The target is a Uma2 family endonuclease from Micromonosporaceae: MTAAVFDHEGPWTEEEFLALGETQDRVELFDWSLHVTPGPTPRHQRISRKLGNILERAAEAANLELLEAVNVRLRPGRIPIPDLVVTTAIDLDQPNIESADVRLVCEIISPSNASTDKVLKMHYYAAAGIEWYLLVEQGTGAMRLYQRQGGHYVERATTKRGEVLELTEPVRATIRPEDLVP

And here is our starting design, a minibinder of 70 residues: VTVSADFFEREGEYYPNRQDRLEAIRILQEELGFDDQQIWEVLDRLEENAERIMAENGLLRVRITLEVSR

A model of the two together, with the target as the first chain:
Amino acid sequence: MTAAVFDHEGPWTEEEFLALGETQDRVELFDWSLHVTPGPTPRHQRISRKLGNILERAAEAANLELLEAVNVRLRPGRIPIPDLVVTTAIDLDQPNIESADVRLVCEIISPSNASTDKVLKMHYYAAAGIEWYLLVEQGTGAMRLYQRQGGHYVERATTKRGEVLELTEPVRATIRPEDLVP
Amino acid sequence: VTVSADFFEREGEYYPNRQDRLEAIRILQEELGFDDQQIWEVLDRLEENAERIMAENGLLRVRITLEVSR
Repeated sequence: MTAAVFDHEGPWTEEEFLALGETQDRVELFDWSLHVTPGPTPRHQRISRKLGNILERAAEAANLELLEAVNVRLRPGRIPIPDLVVTTAIDLDQPNIESADVRLVCEIISPSNASTDKVLKMHYYAAAGIEWYLLVEQGTGAMRLYQRQGGHYVERATTKRGEVLELTEPVRATIRPEDLVP
Repeated sequence: VTVSADFFEREGEYYPNRQDRLEAIRILQEELGFDDQQIWEVLDRLEENAERIMAENGLLRVRITLEVSR
């Protein structure tokens, strides 16, 4: 975190936020204010890479894109950075992607993540109309798949070690917790 | 218990204070034992009330407080 960036008191514009570029800590824009969290651990990055490889192949087969850690604009002033997203074909040179192009968001969480932050982010993604949300537990690789219904997410599948997640929308993939966390 | 959030207008849209929202979630979760669906419903109520009042009256800021019990 640079002193110059965090000497800027809010509210932040989207242009100012996007001009921050790549940072060591994760910086997200929530309702015109910055939210800073520690950068990903090696364990988190390994899970993201393993899952990303599976979803990338599935996305290509469905003429969709798999992107990692990109800015997703949910509405003016609300731009989180999900761990993984499955999108439609988009302009790869734009600074962020619009929620209307996003078909699935995946977040990889650990026990150290604040439960309130998870609950709030899910509310944001559902309000933005993102159909699918996949939650992955960092320690076990366990997965919870949610589908948007009536403006909120409803759990559709829970997959623990020894079980298989058969994802059919937005892409077709077979995912085991052991693929992510041996 | 009560949950509250300041809301402000920017560029024709309405936004809650983030820390107020996180605190509201914590209260609902820890003090009332609400599950995620119940929490999201309360957040919707806060947003709907703030947006309606602010839009109808041309307000730039409001504080909305809900009294919630199980």

Let's look at the site. On one side, the binder's strands meet target loops carrying D31, W32, R75 and P76. On the other, its two helices lie against a helical stretch of the target from S115 to Y124. The first helix also reaches the target's F30 and H35, and the second its H152 and Y153.

Every structure here is computed, and every verdict on binding is predicted from a modelled interface rather than measured. A script makes each variant from the best design so far, which I'll call the incumbent. Changes carry forward only when they beat it.

## Variant 1: E11Y

E11Y weakens predicted binding. The glutamate, in a binder loop, rests against the target's W32, whereas tyrosine finds no lasting partner. The binder's F8 and R10 also leave that tryptophan, and new salt bridges elsewhere apparently do not compensate.

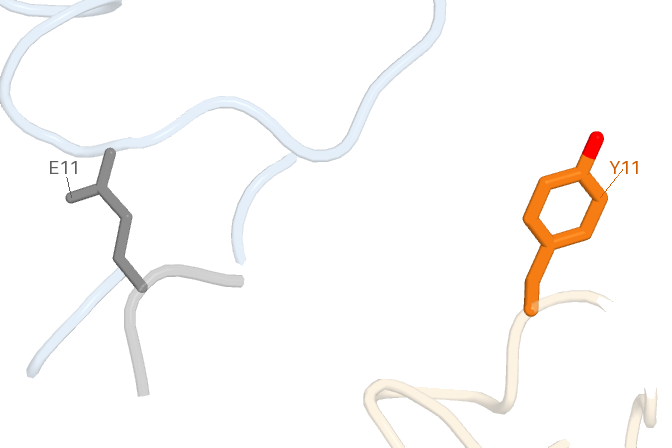
E11Y, with the old binder overlaid on the new pose: the old side chain is gray, the new orange, and target residues, blue in close-ups, are too distant to draw. Only one of the repeated predictions is pictured each time, with dashes for its possible hydrogen bonds; a bond that most other predictions lack is treated as absent in the text.

## Variant 2: F8Y and L43N

The F8Y, L43N variant is predicted to bind worse than the incumbent. On the first strand, tyrosine stays against the target's W32 and adds a hydrogen bond to its D31 backbone. On the second helix, asparagine still meets the target's H123, but binder D44 loses its hydrogen bond to that histidine. We cannot say which change is responsible.

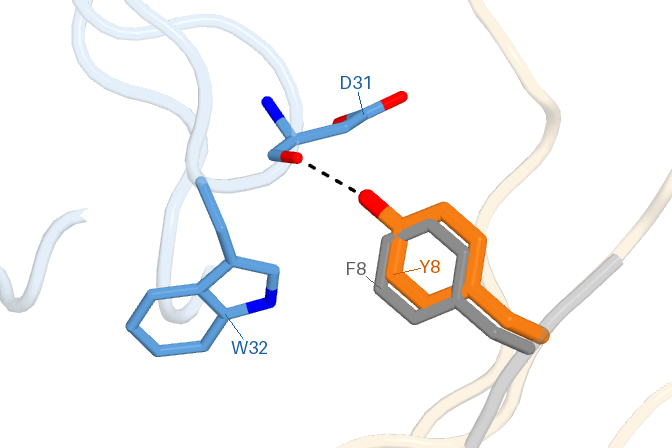
F8Y beside the target's D31 and W32.

## Variant 3: L43M and E47A

Here is the call for L43M with E47A: predicted binding is far down. Leucine lies against the target's H123 and glutamate grazes it; neither replacement holds a contact. Binder Q37, W40 and D44 also lose hydrogen bonds, which suggests that the whole second helix sits less well.

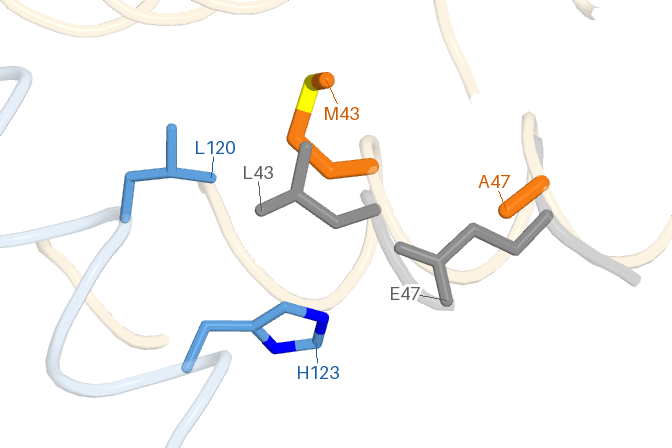
L43M and E47A with the target's L120 and H123.

## Variant 4: Y15F

Y15F weakens binding in the model. This second-strand tyrosine spans two target loops, touching D31 and W32 in one and R75 and P76 in the other. Take away its hydroxyl, and both the hydrogen bond to the P76 backbone and the packing on that loop disappear. The hydroxyl probably holds the ring in its bridging position.

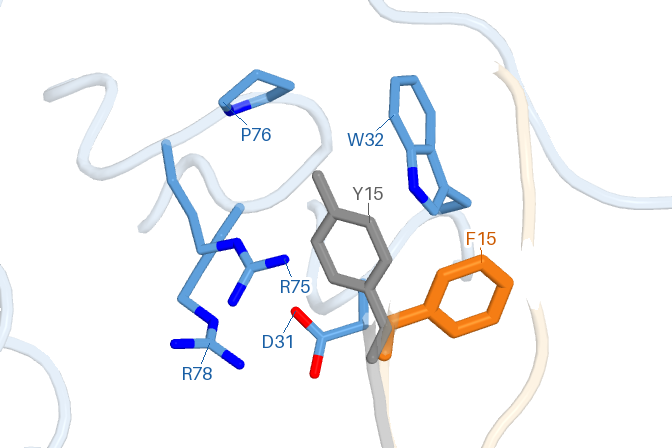
Y15F among the target's D31, W32, R75, P76 and R78.

## Variant 5: R18K and Q37R

Set against the incumbent, R18K with Q37R is predicted to be worse. On the first helix, lysine keeps arginine's contacts with the target's F30 and H35 but drops the salt bridge to its D117. On the second, the new arginine only skims the surface, giving up glutamine's hydrogen bond to the target's Y153 backbone. The pair does not tell us whether either lost bond matters.

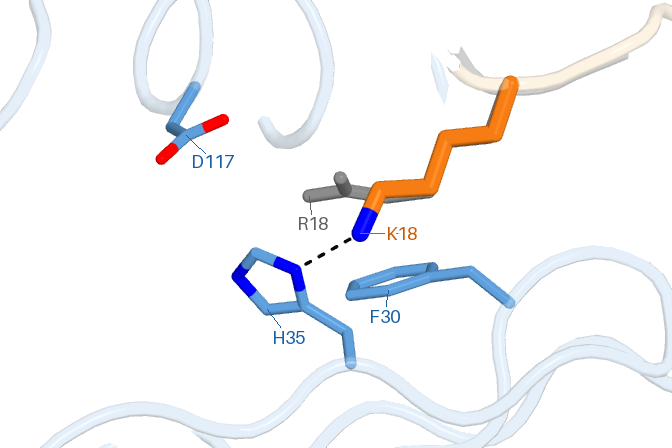
R18K with the target's F30, H35 and D117.

## Variant 6: R18H

For R18H, predicted binding is up, and we have a new incumbent. Histidine preserves the packing against the target's F30 and H35 and the hydrogen bond to H35, while binder R26 gains contact with target T116. Notice that the salt bridge to target D117 goes, so it appears dispensable. Perhaps a compact ring suits these aromatic neighbours, though the contacts alone do not explain the gain.

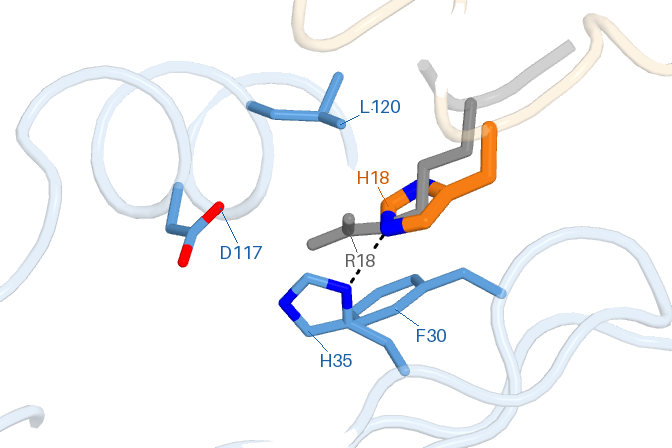
R18H with the target's F30, H35, D117 and L120.

## Variant 7: W40R and L43E

W40R with L43E greatly weakens predicted binding. From the second helix, tryptophan covers the target's V119, M122, H123, H152 and Y153 and hydrogen-bonds to the V119 backbone. Arginine retains only the histidines, and glutamate hardly reaches H123. Charged side chains seem poor substitutes for this broad, largely nonpolar contact.

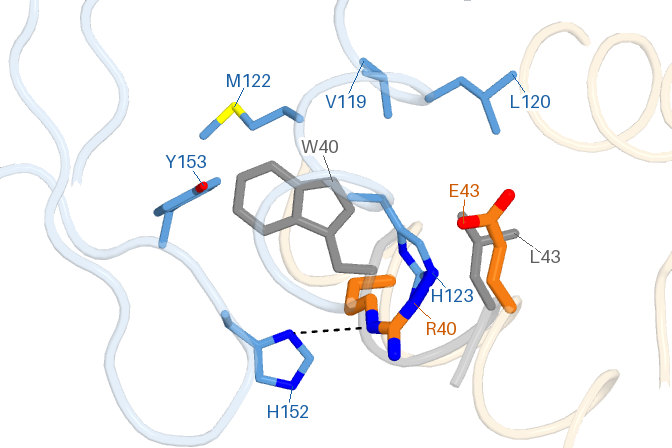
W40R and L43E with the target's V119, L120, M122, H123, H152 and Y153.

## Variant 8: I25V and I39R

The I25V, I39R variant is computed to bind far worse. These isoleucines, one from each helix, both meet the target's V119. The shorter valine loses target L120, and arginine only brushes V119. Polar links to the target's S115 and K118 also go, plausibly because the hydrophobic packing beside them loosens.

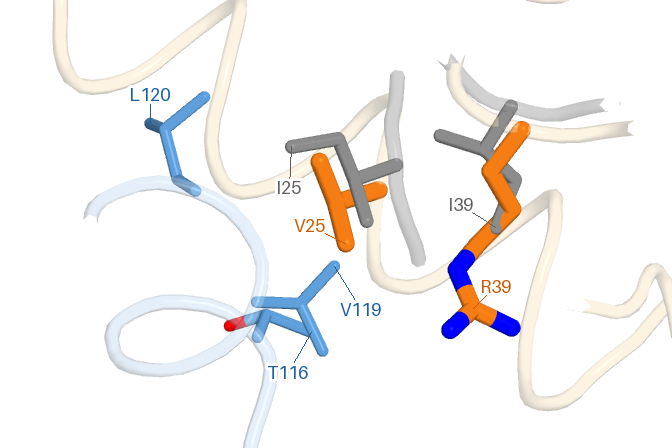
I25V and I39R with the target's T116, V119 and L120.

## Variant 9: F8L

The call for F8L: predicted binding is sharply down. Phenylalanine lies against the target's W32, and leucine cannot sustain that contact. Farther away, binder H18 trades the target's H35 for its L120 and Y124. Since leucine is hydrophobic too, I infer that the size or flat face of the ring matters.

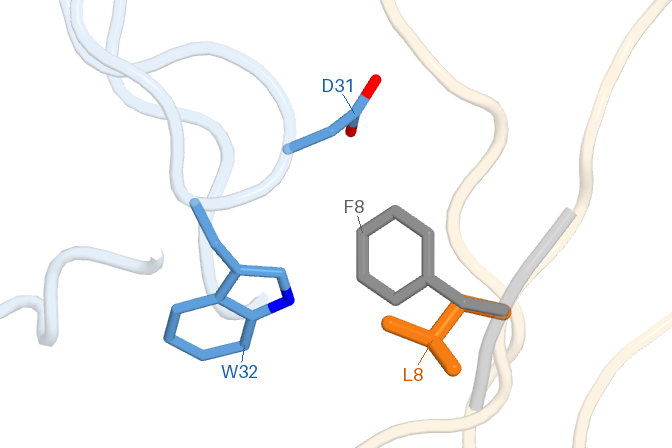
F8L near the target's D31 and W32.

## Variant 10: R26K and Q37F

R26K with Q37F has essentially no effect on predicted binding, so the incumbent stays. On the first helix, lysine largely lets go of the target's T116. On the second, phenylalanine exchanges a hydrogen bond to the target's Y153 backbone for packing on its H152. These effects may be small, or they may cancel.

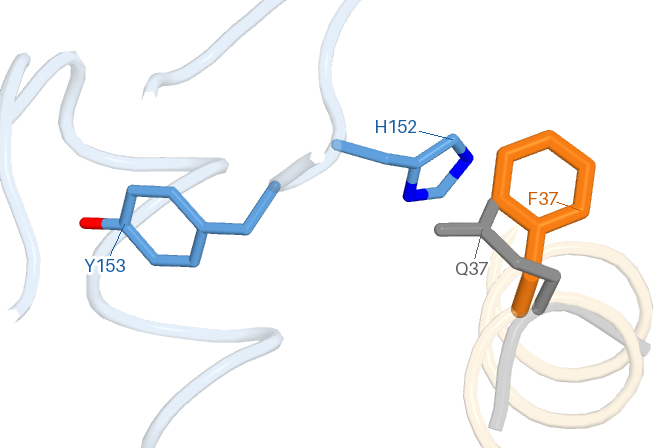
Q37F beside the target's H152 and Y153.

## Variant 11: F8I and I39E

Compared with the incumbent, F8I with I39E is expected to bind worse. Isoleucine, like leucine before it, fails to hold the target's W32. Glutamate brings a charge to a position facing the target's nonpolar V119 and nearly loses touch with it. Either could account for the decline.

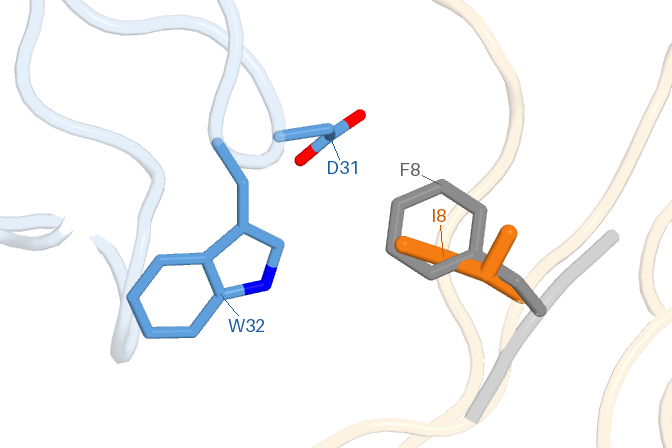
F8I near the target's D31 and W32.

## Variant 12: P16N

With P16N, modelled binding is far down. The second-strand proline rests on the target's D31, and asparagine makes a backbone-to-backbone hydrogen bond there instead. Other hydrogen bonds appear too, yet binder F8, R10 and E11 all come away from target W32. Proline's restricted backbone may be what keeps these strands positioned for packing.

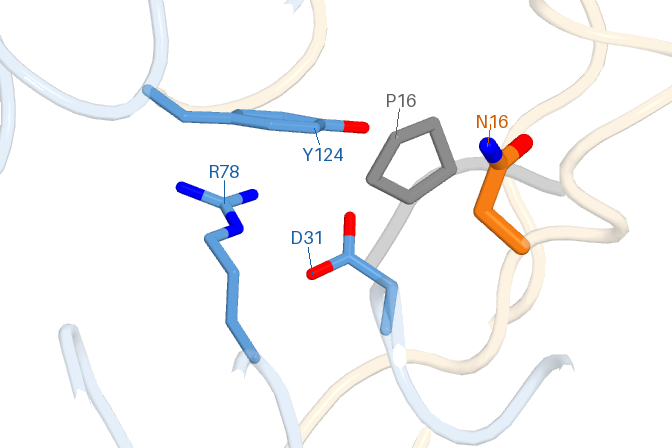
P16N with the target's D31, R78 and Y124.

## Variant 13: E11Y and D44S

E11Y with D44S severely weakens predicted binding. Tyrosine only grazes the target's W32, and the short serine on the second helix lacks aspartate's hydrogen bond to target H152. The binder shifts its pose, and its Y14 loses a backbone hydrogen bond to target R75. E11Y has already fared poorly alone, so we cannot pin this on serine.

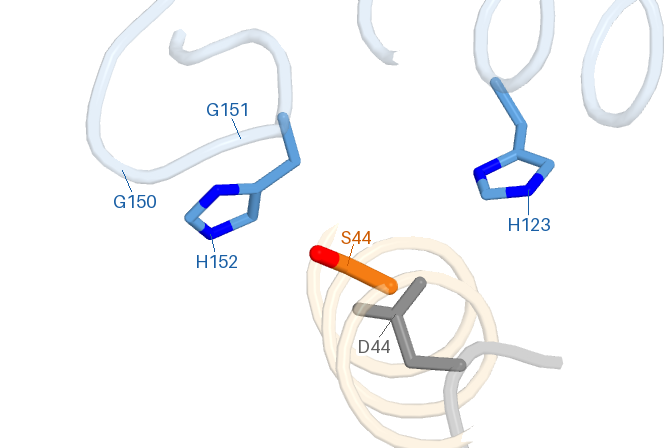
D44S with the target's H123, G150, G151 and H152.

## Variant 14: I25F

The I25F variant is judged worse in predicted binding. Although larger, phenylalanine loses the target's L120, keeping only T116 and V119. Binder Q29 and D36 also lose their links to target S115 and K118, just as in the valine variant. This spot seems to select for isoleucine's shape.

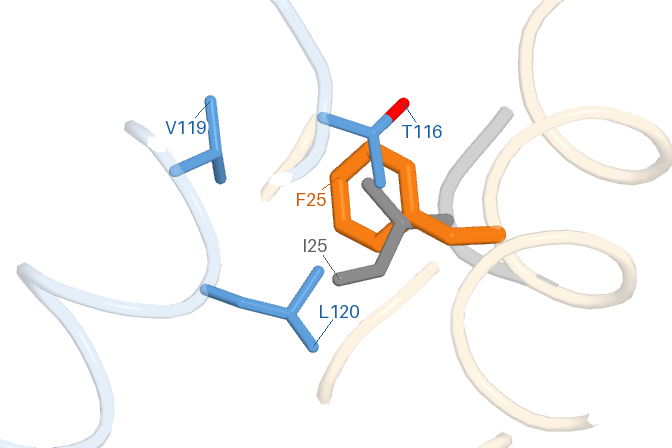
I25F against the target's T116, V119 and L120.

## Variant 15: F8W and E41T

Here is the prediction for F8W with E41T: binding is down. Tryptophan touches the target's D31 as well as W32, while threonine gives up a faint contact with target H152. Along the second helix, binder D36 loses its salt bridge and Q37 its hydrogen bond. Extra contact at one position evidently does not ensure a better design.

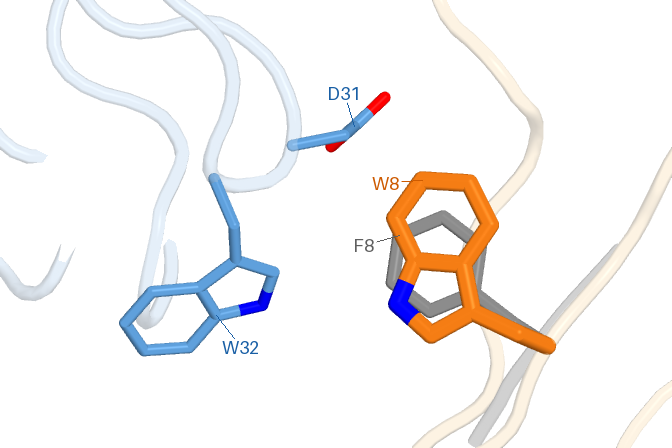
F8W beside the target's D31 and W32.

## Variant 16: R10L

R10L weakens computed binding. The first-strand arginine leans on the target's W32, but leucine makes no stable contact, and binder Y14 loses its backbone hydrogen bond to target R75. Arginine's reach and flat end group may suit tryptophan better than a short, branched chain does.

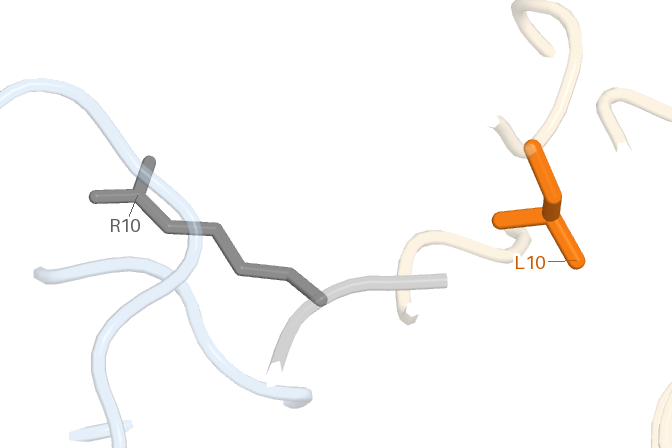
R10L, with the old binder overlaid on the new pose and no target residue near enough to draw.

## Variant 17: R10F and R21F

The R10F, R21F variant is predicted to bind better, and it becomes the incumbent. Each phenylalanine inherits an arginine's partner: target W32 for position 10, and target L120 for position 21 on the first helix. Binder F8 and Q37 gain contacts, although binder H18 loses its hydrogen bond to target H35. Uncharged rings plausibly suit these hydrophobic partners, but the credit belongs to the pair.

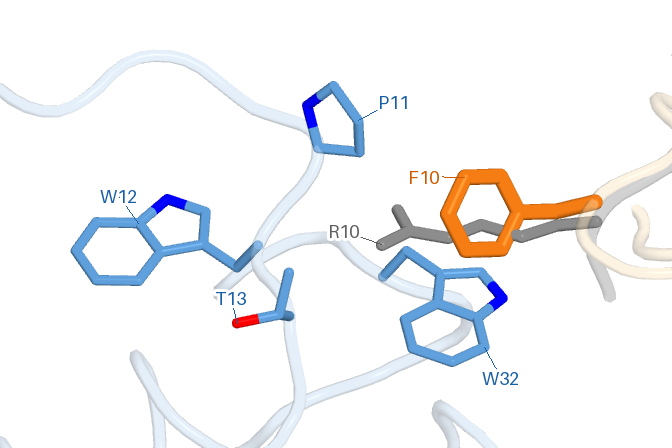
R10F with the target's P11, W12, T13 and W32.

## Variant 18: F8L and I25Q

For F8L with I25Q, predicted binding is steeply down. Leucine again loses the target's W32, and binder F10 comes away with it. Glutamine stays against target V119 but replaces packing on T116 and L120 with hydrogen bonding. F8L is very costly even alone, so glutamine's share is uncertain.

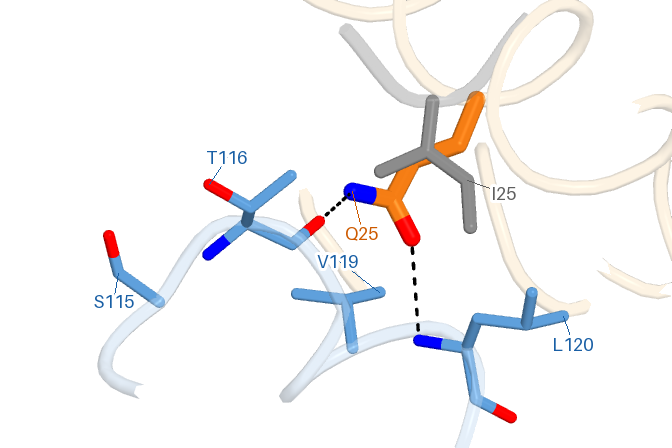
I25Q with the target's S115, T116, V119 and L120.

## What the target wants

The best design carries R18H, R10F and R21F, and is predicted to bind far better than the start: VTVSADFFEFEGEYYPNHQDFLEAIRILQEELGFDDQQIWEVLDRLEENAERIMAENGLLRVRITLEVSR

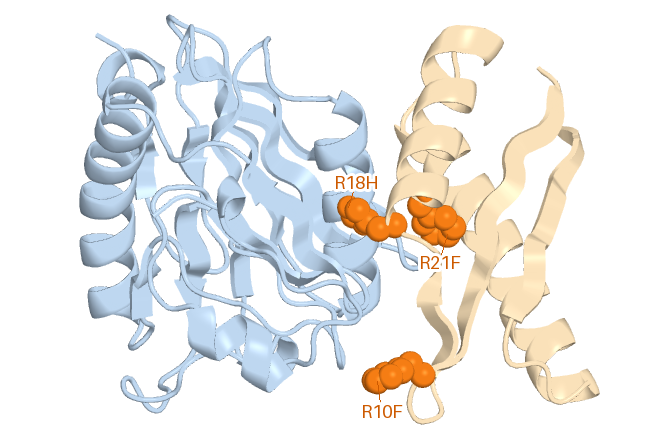
The whole final complex, with the target pale blue, the binder pale orange, and the side chains changed by R10F, R18H and R21F as orange spheres.

So what should you take away? Around the target's W32, the predictions favor flat side chains, with phenylalanine at binder positions 8 and 10. They favor tyrosine at binder position 15, bonded to the target's P76 backbone, and proline at 16, probably to keep the strands in place. At binder position 18, facing target F30, histidine does better than arginine.

Against the target's helical stretch, the predictions favor hydrophobic packing from binder F21, I25, I39, W40 and L43, though only I25 is tested alone. Polar contacts border that patch: binder Q29 with target S115, binder D36 with target K118, and binder D44 with target H152. Binder position 37 appears more tolerant.

The models argue against aliphatic replacements at binder positions 8 and 10, reshaping I25, and, on the evidence of paired changes, charges at 39, 40 and 43. Above all, they favor keeping well-fitted packing, because new hydrogen bonds repeatedly fail to make up for its loss.